# Nanobody mutations against a Campylobacter GNAT-family acetyltransferase

Target, a GNAT-family acetyltransferase from Campylobacter: MKFIFKHFSSLSVSEFYEIIRLRIKIFVVEQKCAYEECDEKDKDAYFLMVLSDDAQLVGTLRILKRGVSFPQISIGRVAVDARYRGQRIARQMLEAAINFYC

Starting nanobody binder, numbered sequentially along the chain: QVQLVESGGGSVQAGGSLRLSCAASGNISGIYLMGWFRQAPGKEREGVAALYTDSGSTYYADSVKGRFTVSLDNAKNTVYLQMNSLKPEDTALYYCAAADVNFGGGIRELRLAKYWGQGTQVTVSA

All structures here were computed, so every effect on binding is a prediction rather than a measurement.

## Round 1: F103Y and R108W

Adding F103Y and R108W to the binder was predicted to weaken binding, so the starting design remained the running best. In the binder's CDR3 loop, Phe103 had packed against target Leu94, while Arg108 had lain against target Phe27, Cys33 and Tyr35 and formed a salt bridge with Glu37. The variant had no reliable modelled placement. A hydroxyl near a hydrophobic patch or the loss of the positive charge could have been responsible.

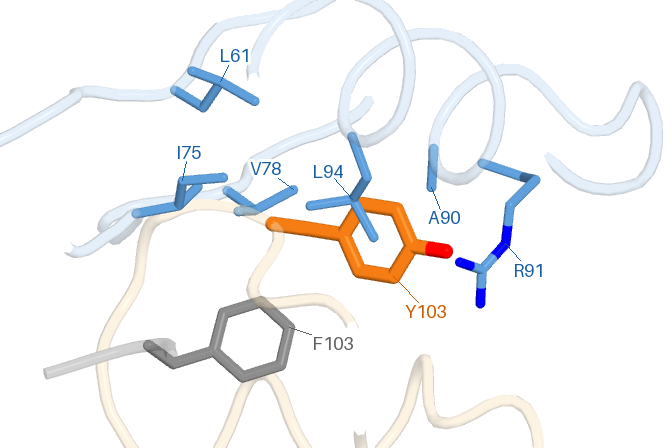
F103Y overlaid on the earlier pose near target Ile75, Val78 and Leu94, with the old side chain gray, the new one orange and target residues blue. Dashes in these pictures mark polar contacts in a single prediction; the text counts only contacts that most of the models share.

## Round 2: N102Y

Set against the running best, N102Y had the advantage in predicted binding and was carried forward. Asn102 in CDR3 had touched target Ser74 and hydrogen-bonded to the backbone of Ile73. Tyrosine gave up that bond but kept the backbone pairing with target Ile75, packed against Phe70, Gln72 and Ser74, and hydrogen-bonded to Gln72. The ring probably covered this surface more fully.

Elsewhere, binder Asp54 gained a hydrogen bond to target Gln72, binder Val101 reached target Leu94, and binder Gly104 joined the backbone pairing. Binder Arg108 lost its salt bridge, and binder Arg111 its bond to target Val78.

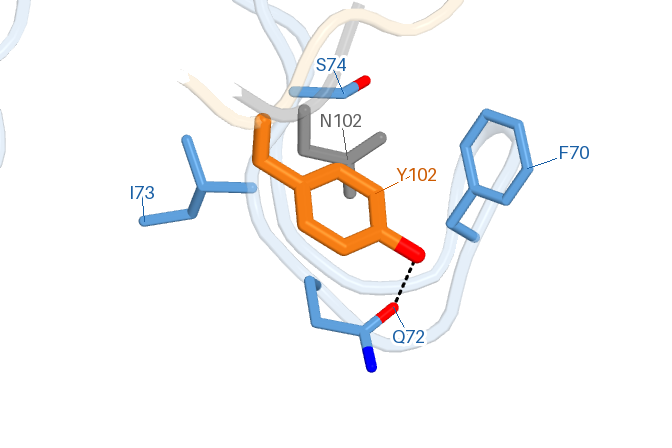
N102Y beside target Phe70, Gln72, Ile73 and Ser74.

## Round 3: E109D and L112F

The computed call on E109D with L112F was much worse binding. In CDR3, Glu109 had hydrogen-bonded to the backbone of target Arg77, and Leu112 had rested on target Val78. The variant could not be placed with confidence. The shorter acid may have fallen short or the ring may have crowded its site, but their effects could not be separated.

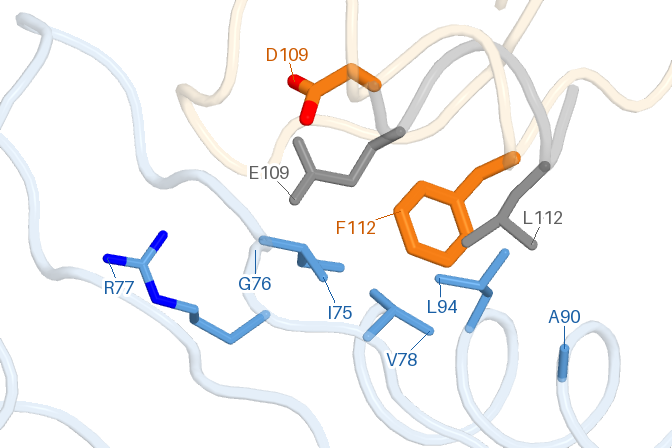
E109D and L112F overlaid on the earlier pose near target Arg77, Val78 and Leu94.

## Round 4: F103W and E109I

When introduced together, F103W and E109I severely impaired predicted binding. No dependable complex emerged. Tryptophan put a larger ring where binder Phe103 had met target Leu94, and isoleucine could not make the side-chain hydrogen bond from binder Glu109 to the target Arg77 backbone. Either change could have disturbed the loop's fit.

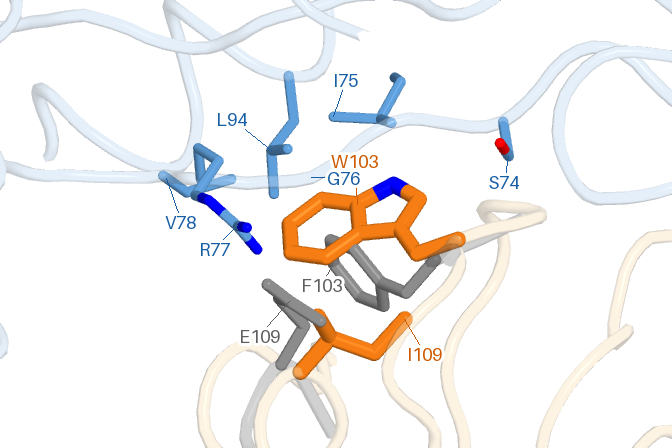
F103W and E109I overlaid on the earlier pose near target Ile75, Arg77 and Leu94.

## Round 5: G30S

What G30S did to predicted binding was leave it about the same, and it was not kept. Neither glycine nor serine at this CDR1 position made a lasting contact with the target. A salt bridge between binder Asp100 and target Arg91 disappeared without apparent cost.

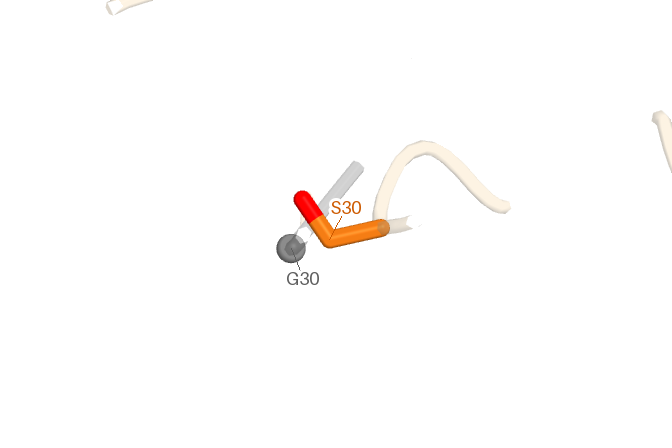
G30S, with no target residue near enough to be drawn.

## Round 6: Y52R and I107L

Adding Y52R and I107L was expected to tighten binding, and the pair entered the running best. In CDR2, Arg52 packed against target Phe70 as the tyrosine had, while CDR3 position 107 had no consistent target contact before or after. Binder Phe103 gained contact with target Ile75, and binder Asp54 and Glu109 lost their hydrogen bonds. Arginine's flat, positive tip can interact favorably with an aromatic ring, but neither mutation could be credited alone.

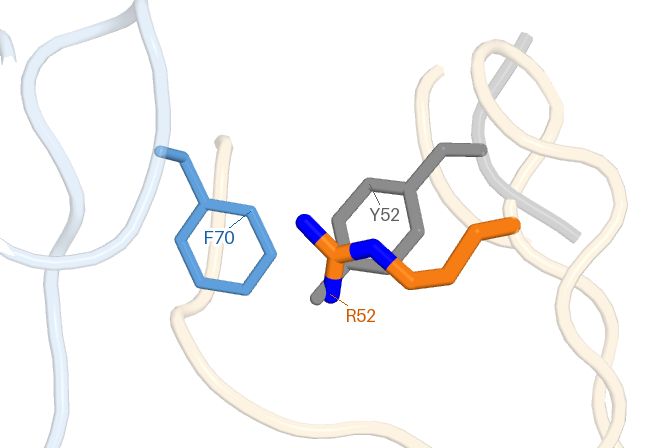
Y52R beside target Phe70.

## Round 7: R52Y and Y102D

Between the R52Y, Y102D variant and the running best, predicted binding strongly favored the running best. Both original binder residues had packed against target Phe70, and the variant had no trustworthy pose. Tyrosine at 52 had been tolerated earlier, so suspicion fell on replacing the ring at 102 with a short acid.

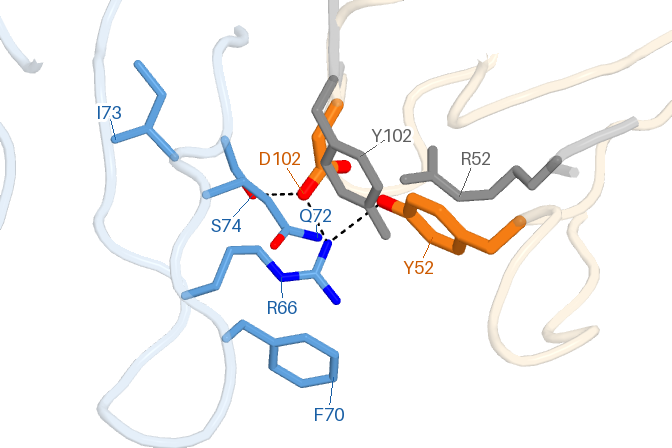
R52Y and Y102D near target Arg66, Phe70, Gln72 and Ser74.

## Round 8: Y102Q and F103W

For Y102Q with F103W, the prediction was much worse binding. Binder Tyr102 had covered target Phe70, Gln72 and Ser74, and binder Phe103 had sat against target Ile75 and Leu94. With one ring removed and its neighbor enlarged, the binder found no convincing position. Glutamine's own effect remained unknown.

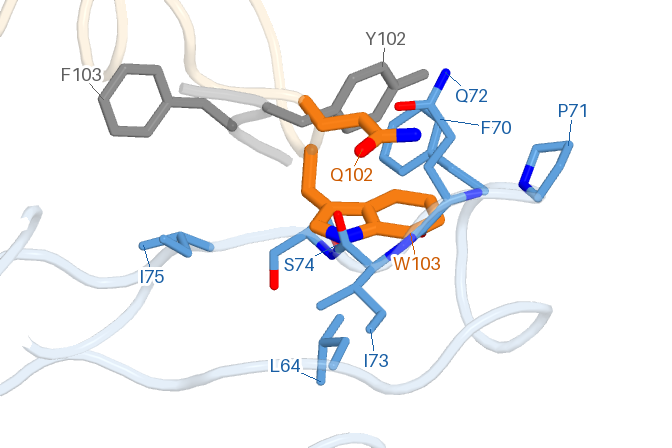
Y102Q and F103W overlaid on the earlier pose near target Phe70, Gln72, Ser74 and Ile75.

## Round 9: L112P

When introduced into this binder, L112P greatly impaired modelled binding. Leu112 had packed against target Val78, and its backbone had hydrogen-bonded to target Arg91. The variant yielded no reliable complex. Proline restricts the backbone and lacks an amide hydrogen, so it may have distorted this end of CDR3.

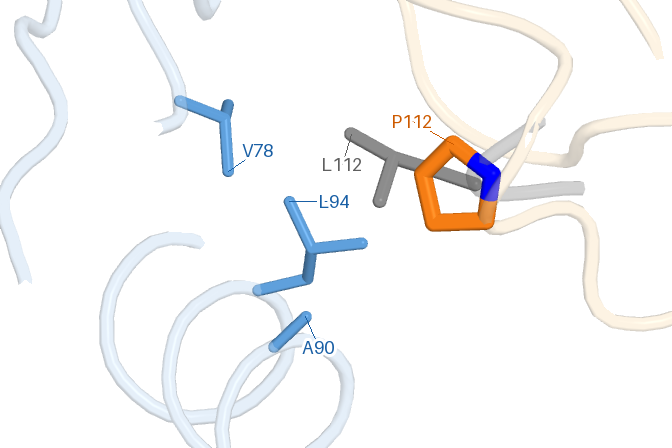
L112P overlaid on the earlier pose near target Val78, Ala90 and Leu94.

## Round 10: F103W

What F103W alone did to predicted binding was weaken it sharply. The fit of binder Phe103 against target Ile75 and Leu94 gave way to an uncertain pose. Tryptophan was probably too bulky for this hydrophobic site, which could have been enough to explain rounds 4 and 8.

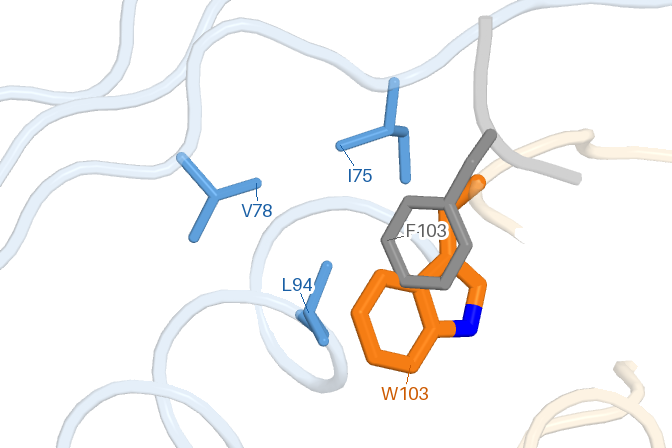
F103W near target Ile75, Val78 and Leu94.

## Round 11: Y102F

Adding Y102F was expected to make little difference to binding, and tyrosine stayed. Phenylalanine kept the packing against target Phe70, Gln72 and Ser74 and the backbone pairing with Ile75. This suggested that the ring mattered more than its hydroxyl.

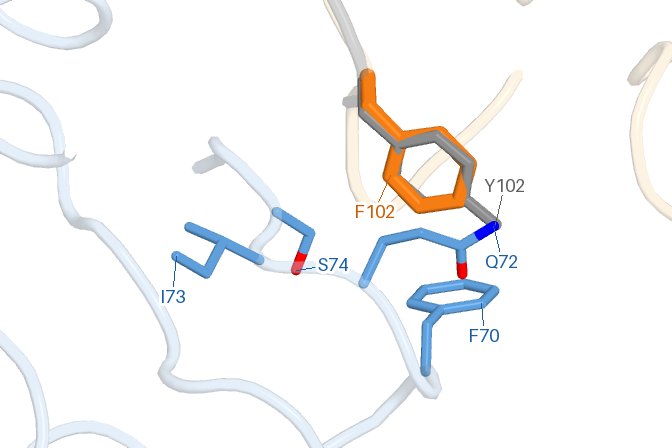
Y102F beside target Phe70, Gln72, Ile73 and Ser74.

## Round 12: G104D

Compared with the running best, G104D had the advantage in computed binding and was adopted. Gly104 in CDR3 had offered only backbone pairing with target Ile75. Aspartate kept this, packed against target Leu64 and Ile75, and formed a salt bridge with target Arg62. Binder Arg108 also regained its salt bridge with target Glu37. The gain plausibly came from placing an acid beside a positive charge without disrupting the backbone.

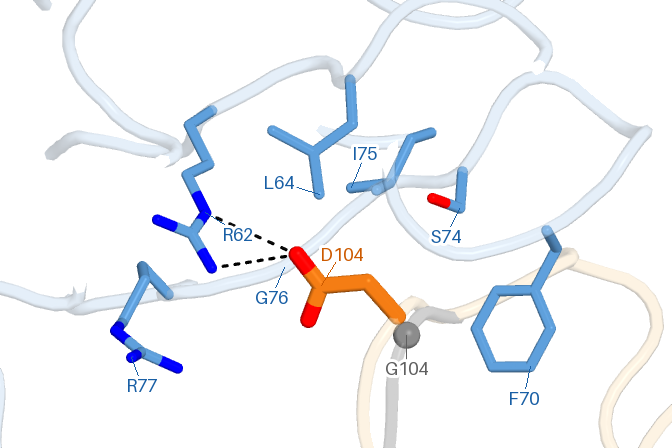
G104D among target Arg62, Leu64, Ile75 and Arg77.

## Round 13: F103G

The computed call on F103G was far worse binding. Glycine removed the ring that had packed against target Leu94, and no credible pose remained. Since tryptophan had also fared badly, the site appeared to need filling with a side chain of about phenylalanine's size.

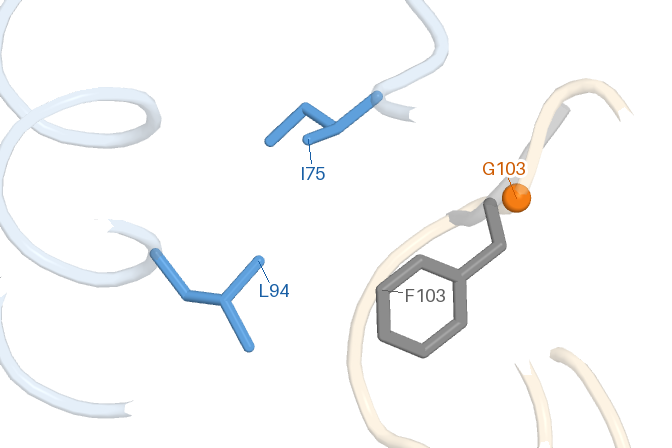
F103G near target Ile75 and Leu94.

## Round 14: Y102D

When introduced on its own, Y102D greatly impaired predicted binding. Aspartate still touched and hydrogen-bonded to target Gln72 and kept the backbone pairing with Ile75, but it lost Phe70 and Ser74. Binder Asp104 gained a bond to the target Gly76 backbone, while binder Asp100 lost its salt bridge. Hydrogen bonds apparently could not substitute for the ring's packing.

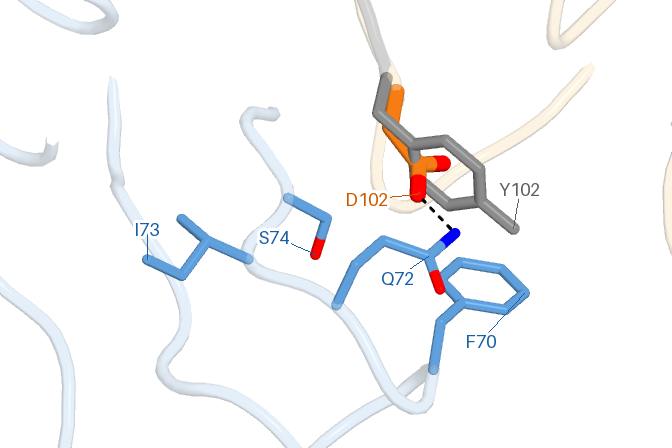
Y102D beside target Phe70, Gln72, Ile73 and Ser74.

## Round 15: R52E

What R52E did to modelled binding was weaken it considerably. Glutamate still lay against target Phe70, but an acid is probably a poorer partner for an aromatic face than arginine or tyrosine.

Binder Asp104 gained polar contacts with target Gly76 and Arg77, and binder Gly105 with target Tyr35. These did not compensate, and binder Asp100, Val101 and Tyr102 lost, respectively, the salt bridge to target Arg91, the packing against Leu94 and the hydrogen bond to Gln72.

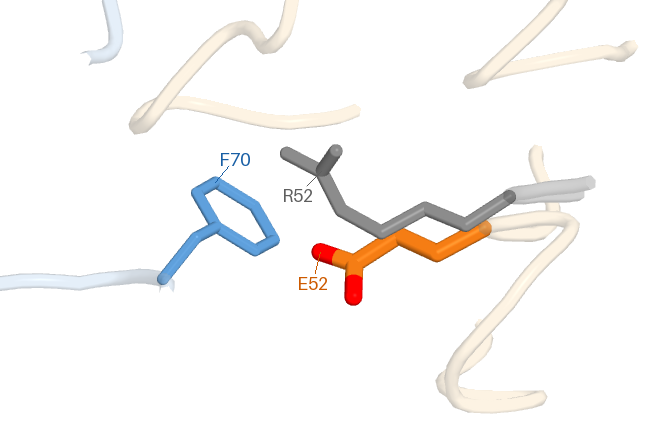
R52E beside target Phe70.

## Round 16: R52N

Adding R52N was expected to make binding much weaker. Asparagine only grazed target Phe70, probably because it was too short. Binder Val101 shifted from target Leu94 to Ile98, and binder Asp104 and Glu109 gained hydrogen bonds to the target backbone. Since this neutral residue also did poorly, negative charge was evidently not the only liability at position 52.

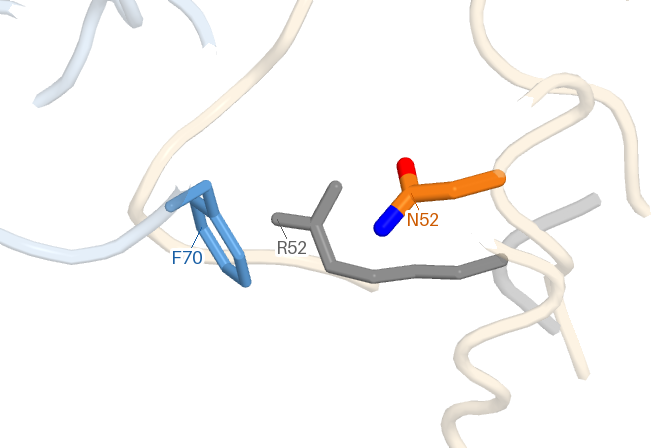
R52N beside target Phe70.

## Round 17: L112D

L112D and the running best were roughly tied in predicted binding, so leucine stayed. Aspartate still touched target Val78, though the backbone bond to target Arg91 was lost, and binder Arg111 gained contact with target Gln31. This tolerance suggested that proline's problem had been loop shape more than the loss of that bond or of leucine's hydrophobicity.

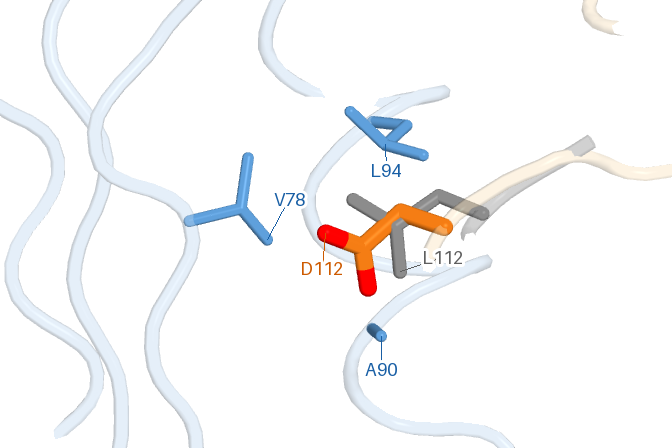
L112D near target Val78, Ala90 and Leu94.

## Round 18: Y102E

For Y102E, the prediction was far worse binding. Glutamate kept contact with target Ser74 and the backbone pairing with Ile75, but lost Phe70 and Gln72. Binder Val101 also came away from target Leu94. Like aspartate, the longer acid seemed unable to stand in for an aromatic ring.

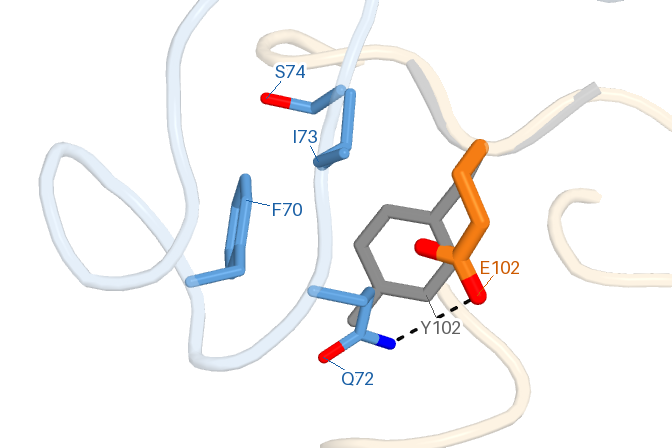
Y102E beside target Phe70, Gln72, Ile73 and Ser74.

## The final design

The best design overall carried Y52R, N102Y, G104D and I107L. It was predicted to bind far better than the starting nanobody, with a confidently modelled interface.

Final sequence: QVQLVESGGGSVQAGGSLRLSCAASGNISGIYLMGWFRQAPGKEREGVAALRTDSGSTYYADSVKGRFTVSLDNAKNTVYLQMNSLKPEDTALYYCAAADVYFDGGLRELRLAKYWGQGTQVTVSA

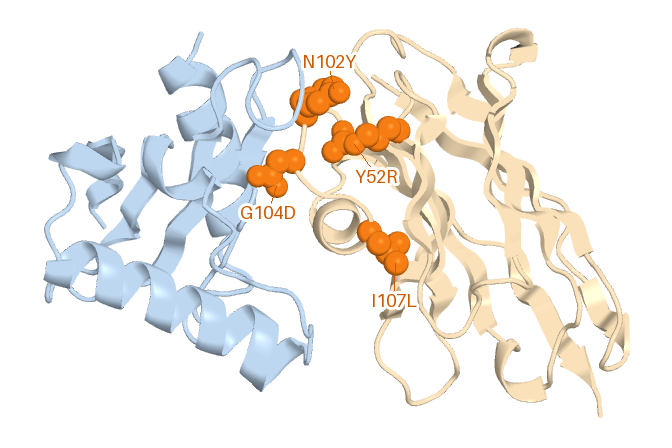
The final complex, with the target pale blue, the binder pale orange and the side chains that differ from the start as orange spheres.

## What the predictions favored

The predictions favored a CDR3 that paired its backbone with the target strand at Ile75, through binder positions 102 and 104. Position 102 needed an aromatic ring, tyrosine or phenylalanine, across target Phe70, Gln72 and Ser74. Position 103 did best with phenylalanine against target Leu94, alongside binder Val101, and position 104 favored aspartate facing target Arg62. In CDR2, position 52 suited a large side chain with a flat end against target Phe70, either the retained arginine or tyrosine.

Around this core, binder Asp100 and Lys114 met target Arg91, while binder Arg108 packed against target Phe27 and Tyr35 and paired with Glu37, despite lying near the like charge of Arg77. None of these three was mutated alone, so their importance remained uncertain. Binder position 30 tolerated serine, and 112 tolerated aspartate.

The binder substitutions to avoid, according to the predictions, were acids at 102, glycine or tryptophan at 103, glutamate or asparagine at 52, and proline at 112. Extra hydrogen bonds elsewhere did not rescue variants that gave up packing against target Phe70.